How does a helical binder grip a β-sheet surface where bulky aromatic rings lie among polar side chains and exposed backbone? The rings need nonpolar cover, while the polar groups need water or hydrogen-bond partners. This site, on a bacterial cupin type-2 domain-containing protein, poses that problem for a 94-residue minibinder. All structures here are predicted, and all verdicts on binding are computed from them rather than measured.

Target sequence: MDYSTVKNDWQNRGFSCGIWTDSPGQVWADYVHDTDELIILLEGDIELSFQGKTFRPQVGEEVLIPAKESHTVRNVGNTTSRWYYGYKRG

Starting binder: SERRERRLQRQLERIHKDAAEGEITQAQARRQIRRVVREAIPDPDSALLAIMQLDKILAQMMRLLAQGGGKLTAAQIALTRSNIGQVVRNEAAQ

Each mutant is made from, and compared with, the best design so far, called the template.

## Q60N

Q: Binder Q60, in helix 3, rests against target W28. What happens when Q60N shortens it by a carbon?

A: The mutant ranks about the same, and the template stays. N60 still meets W28, suggesting that either amide is long enough to reach the ring.

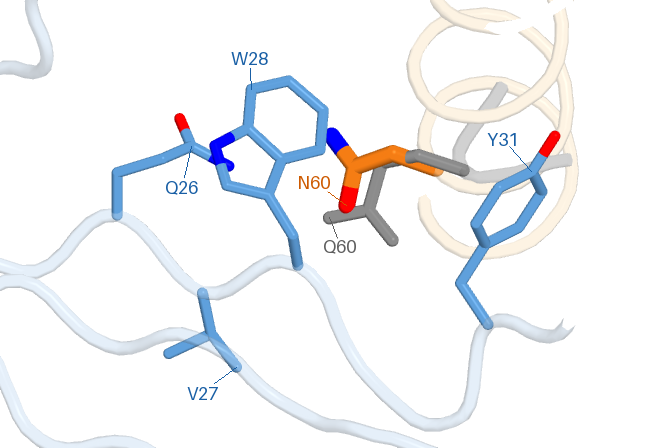
Q60N beside target Q26, V27, W28 and Y31, with the old side chain gray, the new one orange and target residues blue. Each close-up shows one of several predicted models, with close polar atoms joined by dashes; only those that persist from model to model count as bonds in the text.

## Q86N

Q: In helix 4, binder Q86 lies on target W20 and hydrogen-bonds to the backbone of target T21. How does Q86N fare?

A: Predicted binding is essentially unchanged, and the substitution is not kept. N86 retains the W20 contact but loses the hydrogen bond. Changes elsewhere, including a new salt bridge from binder D45 to target R89, may compensate.

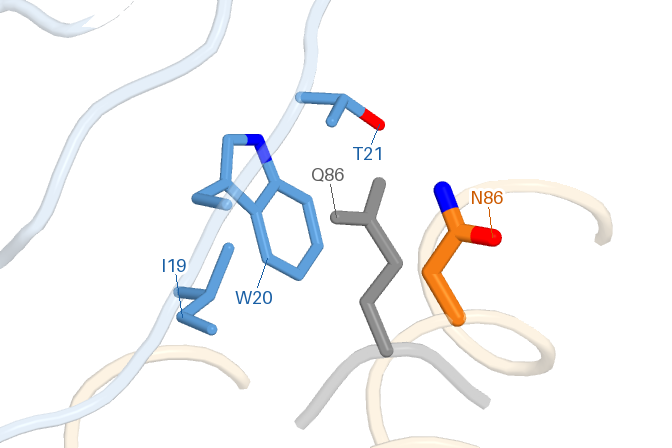
Q86N with target I19, W20 and T21.

## Q86F

Q: What if Q86F sets an aromatic ring where the glutamine meets target W20 and T21?

A: It ranks level with the template, which is retained. F86 touches W20 without bonding to T21, and the bridge from binder D45 to target R89 appears again. Gains and losses may roughly cancel.

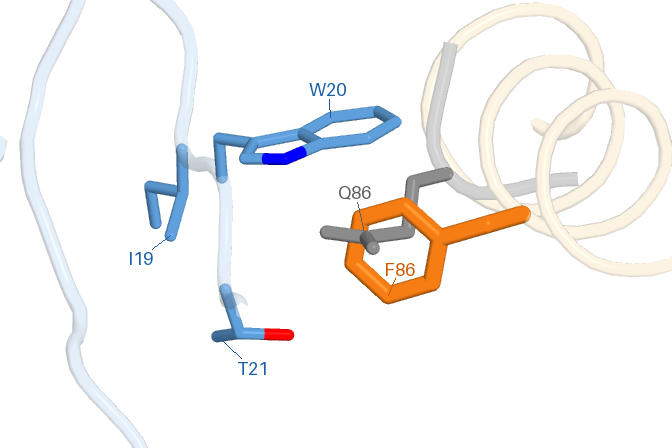
Q86F near target I19, W20 and T21.

## Q86T

Q: Q86T offers target W20 and T21 a short, β-branched side chain instead of glutamine. What follows?

A: This substitution is predicted to diminish binding and is dropped. The binder shifts, T86 touches target W20 and W28, and binder I57 loses W20. Since the equally short asparagine is tolerated, branching near the helix backbone is a likelier cause than length.

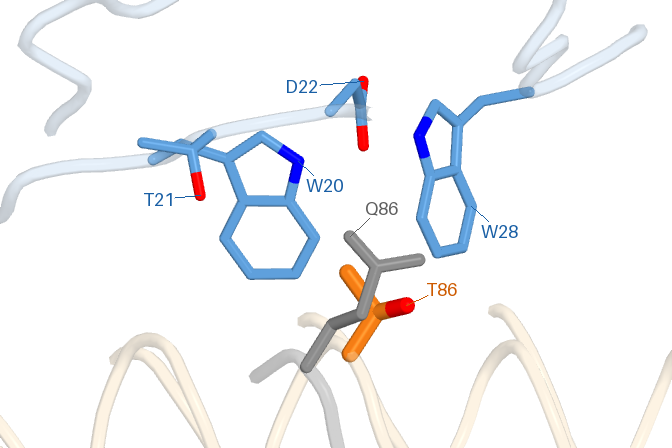
Q86T with target W20, T21, D22 and W28, the old binder laid onto the new pose.

## D18E

Q: Binder D18, in helix 1, has no consistent contact with the target. Does lengthening it through D18E matter?

A: The ranking hardly moves, so the template stands. E18 also stays clear of the target, although binder Q60 gains a hydrogen bond to target Q26. A distant substitution that preserves charge probably has little leverage.

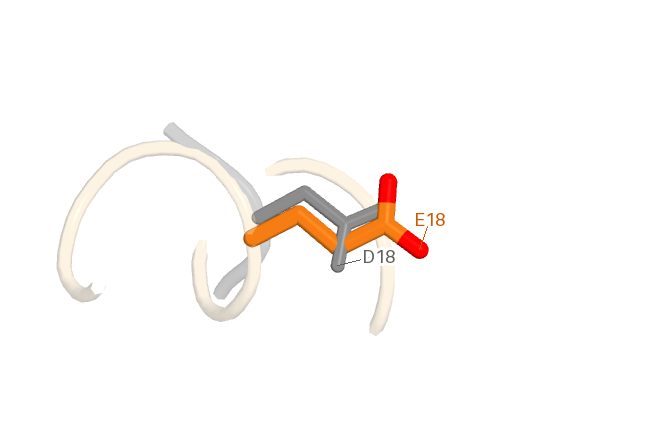
D18E, with no target residue close enough to be drawn.

## L48F

Q: Binder L48 sits in helix 3 without a steady partner on the target. What does the larger, aromatic side chain of L48F do?

A: It is predicted to boost binding greatly, and this mutant becomes the template. F48 lies against target S16, Y87 and R89. Binder D45 gains a salt bridge to R89, and binder L49 moves from R89 to target Y85, while binder N90 lets go of target G18 and Y85. The ring likely covers a patch that leucine cannot, with tyrosine and arginine both offering suitably flat surfaces.

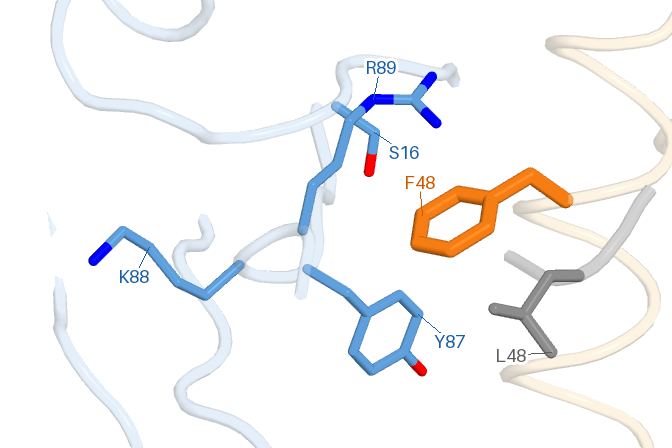
L48F among target S16, Y87, K88 and R89.

## N90E

Q: Binder N90, in helix 4, now touches target W20 and hydrogen-bonds to the backbone of target I19. How does the acidic substitution N90E compare?

A: The mutant ranks better and takes over as template, carrying both L48F and N90E. E90 only grazes I19, so direct contacts do not explain the gain. Releasing the asparagine's contacts might let the rest of the interface settle more favorably.

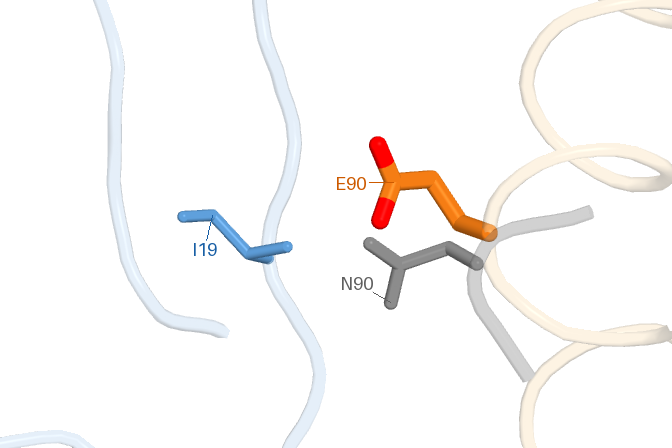
N90E near target I19, with the old binder overlaid on the new pose.

## Q53L

Q: Binder Q53, in helix 3, lies against target W20 and Y85 and hydrogen-bonds to target Y87. What comes of making it nonpolar with Q53L?

A: Predicted binding diminishes sharply, and Q53 stays. L53 touches the same W20 and Y85 rings but cannot bond to Y87. Binder K56 also loses its contact with target W28 and its backbone bond to target Y31, turning toward target H33 and E37. Position 53 appears to need a polar tip despite its aromatic surroundings.

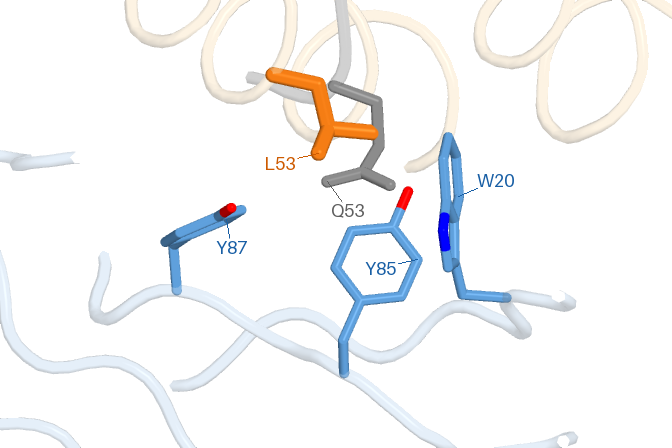
Q53L with target W20, Y85 and Y87.

## D55F

Q: Binder D55, in helix 3, just brushes target Y31. What is the effect of trading its charge for a ring in D55F?

A: The mutant ranks worse and is set aside. F55 finds no lasting contact, the pose shifts, and target Y31 loses its contact with binder A59 and its bond to the backbone of binder K56. The ring seems to disturb the fit without covering anything new.

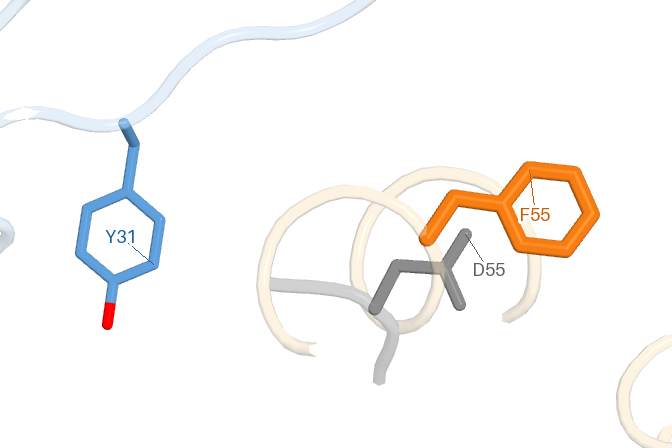
D55F beside target Y31.

## R63V

Q: Binder R63, in helix 3, touches target A29 and D30 and forms a salt bridge with the latter. Where does R63V rank?

A: About even with the template, which keeps R63. V63 has no steady contact with the target. The salt bridge evidently adds little, perhaps because water competes well for charges at the rim of an interface.

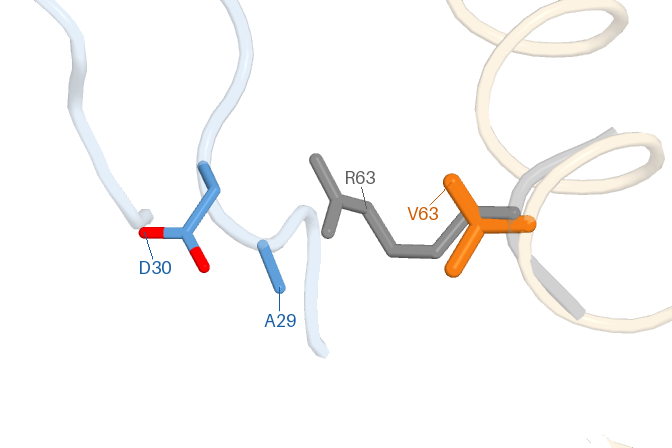
R63V near target A29 and D30.

## E90R

Q: Binder E90 makes only glancing contact with target I19. What happens when E90R reverses its charge?

A: The mutant ranks far worse, so E90 remains. R90 lies on target W20 and hydrogen-bonds to target T21, backbone included, but the binder shifts, taking its Q53 off W20 and its K56 off target W28. With both asparagine and arginine ranking below glutamate, engaging this strand from position 90 may cost a better fit elsewhere.

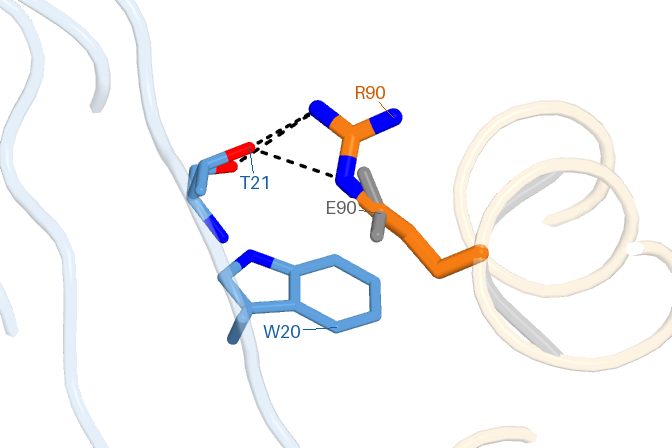
E90R with target W20 and T21, the old binder superimposed on the new pose.

## E91F

Q: Binder E91, in helix 4, lightly touches target G18 and Y85. How does E91F fare?

A: It is predicted to diminish binding and is not carried forward. F91 makes no consistent contact with the target. The contacts offer little explanation, though replacing a well-solvated charge with an unpartnered ring may be unfavorable.

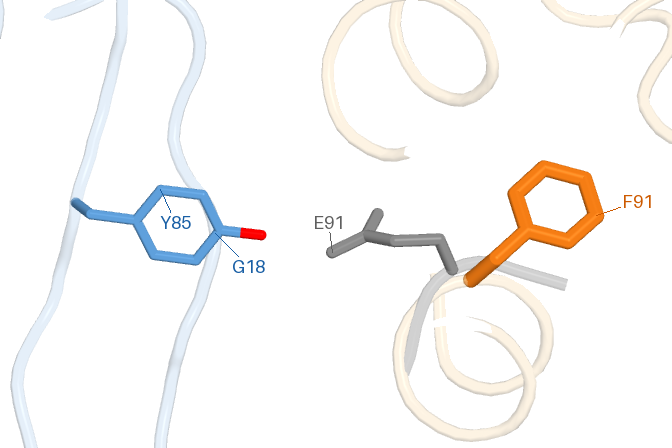
E91F near target G18 and Y85.

## Q53R

Q: Q53R puts a longer, positively charged hydrogen-bond donor where binder Q53 meets target W20, Y85 and Y87. What is the result?

A: It ranks far worse and is discarded. The mutant cannot be placed reliably on the target, so its contacts are unknown. Taken with Q53L, this suggests that glutamine's size and neutral polarity suit the spot.

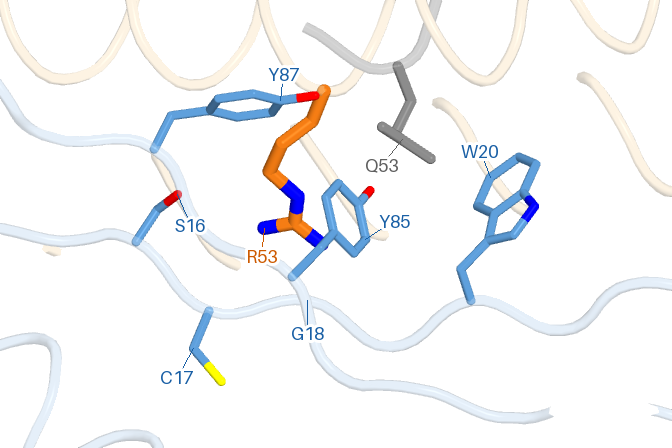
Q53R with target S16, C17, G18, W20, Y85 and Y87.

## Q86L

Q: In the present template, binder Q86 contacts target W20 and T21 and bonds to the T21 backbone. What does Q86L change?

A: Modelled binding diminishes, and the template holds. L86 touches both residues but cannot make the hydrogen bond. That bond may matter more here than in the starting design, where Q86N and Q86F lose it without penalty.

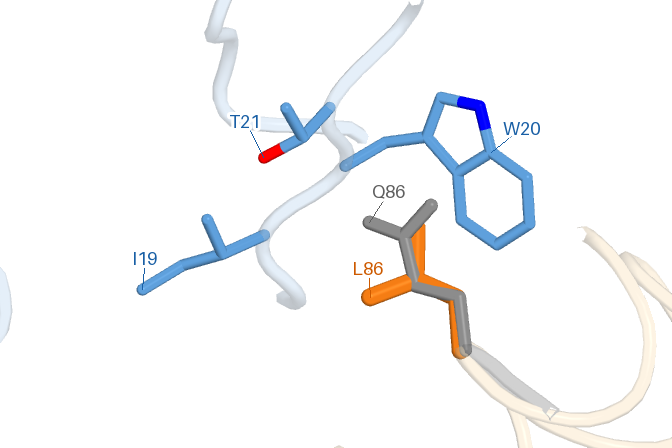
Q86L beside target I19, W20 and T21.

## Q86Y

Q: With Q86Y, a ring and a hydroxyl replace the glutamine on target W20 and T21. How does that combination rank?

A: Far worse, so Q86 is kept. Y86 still touches W20, but its hydrogen bonds go to target S23 instead of T21, while binder K56 leaves target W28 and binder A59 leaves target Y31. Accommodating the hydroxyl may unsettle helix 3. Phenylalanine is tolerated on a different template, so that comparison cannot isolate the cause.

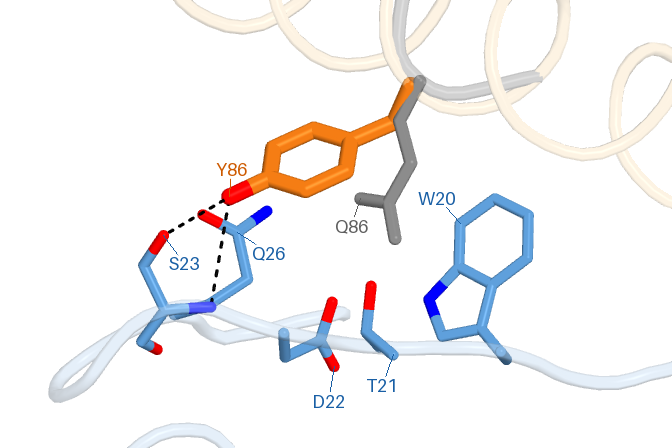
Q86Y with target W20, T21, D22, S23 and Q26, the old binder laid onto the new pose.

## I57W

Q: Binder I57, in helix 3, sits against target W28. What does enlarging it through I57W do?

A: The substitution is predicted to diminish binding greatly and is rejected. W57 reaches target W20, W28 and Y31, yet binder K56 loses W28 and its backbone bond to Y31, and binder A59 loses Y31 too. The indole probably wins its contacts by displacing its neighbors.

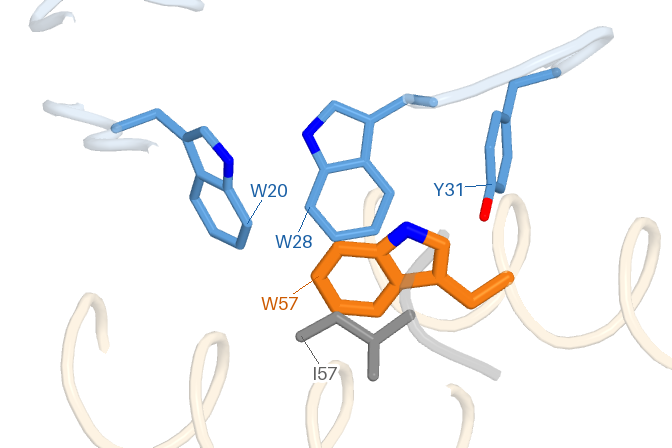
I57W among target W20, W28 and Y31.

## A59I

Q: Binder A59, in helix 3, presents its methyl group to target Y31. How does the larger hydrocarbon of A59I compare?

A: The mutant ranks worse, leaving the template unchanged. I59 still meets Y31, while binder M52 gains target H33, binder K56 bonds to target Y87, and binder R63 loses its salt bridge to target D30. R63V shows that bridge to be dispensable, so awkward bulk against Y31 is the likelier cause.

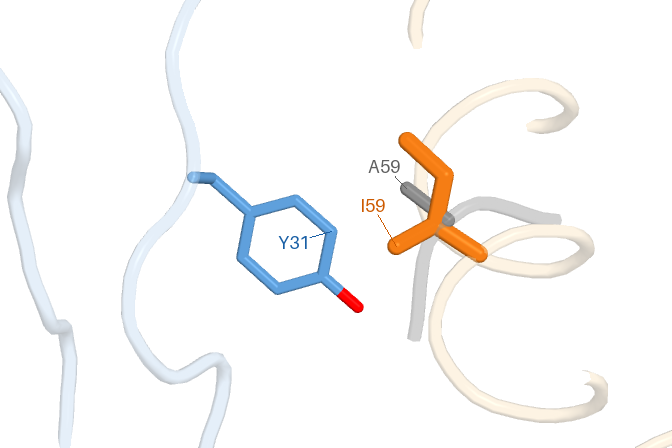
A59I beside target Y31.

## What the target wants

The best design overall carries L48F and N90E. It ranks far better than the starting binder, and its interface is predicted with confidence.

Final binder: SERRERRLQRQLERIHKDAAEGEITQAQARRQIRRVVREAIPDPDSAFLAIMQLDKILAQMMRLLAQGGGKLTAAQIALTRSNIGQVVREEAAQ

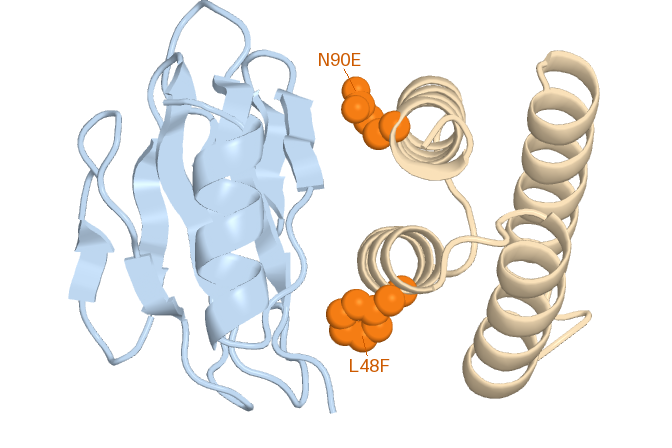
The whole final complex, with the target pale blue, the binder pale orange and the side chains that differ from the start as orange spheres.

The predictions favor a binder that lays helix 3 across the target's aromatic residues. Phenylalanine at binder position 48 covers target S16, Y87 and R89, and glutamine at 53 lies on target W20 and Y85 while bonding to Y87. Around target W28 and Y31, isoleucine at 57 and alanine at 59 are preferred to the larger residues tried. Binder K56 also engages that pair, and several poorer mutants disturb this arrangement, although K56 itself is never substituted.

On helix 4, the models favor glutamine at 86, which joins binder N83 and V87 on target W20 and bonds to the target's T21 backbone. At 90 they prefer a glutamate that scarcely meets the target. The salt bridge from binder position 63 appears optional.

The predictions disfavor leucine or arginine at 53, added bulk at 57 or 59, phenylalanine at 55 or 91, arginine at 90, and threonine, leucine or tyrosine at 86. A larger side chain is expected to help where it covers unused target surface while leaving the central contacts in place.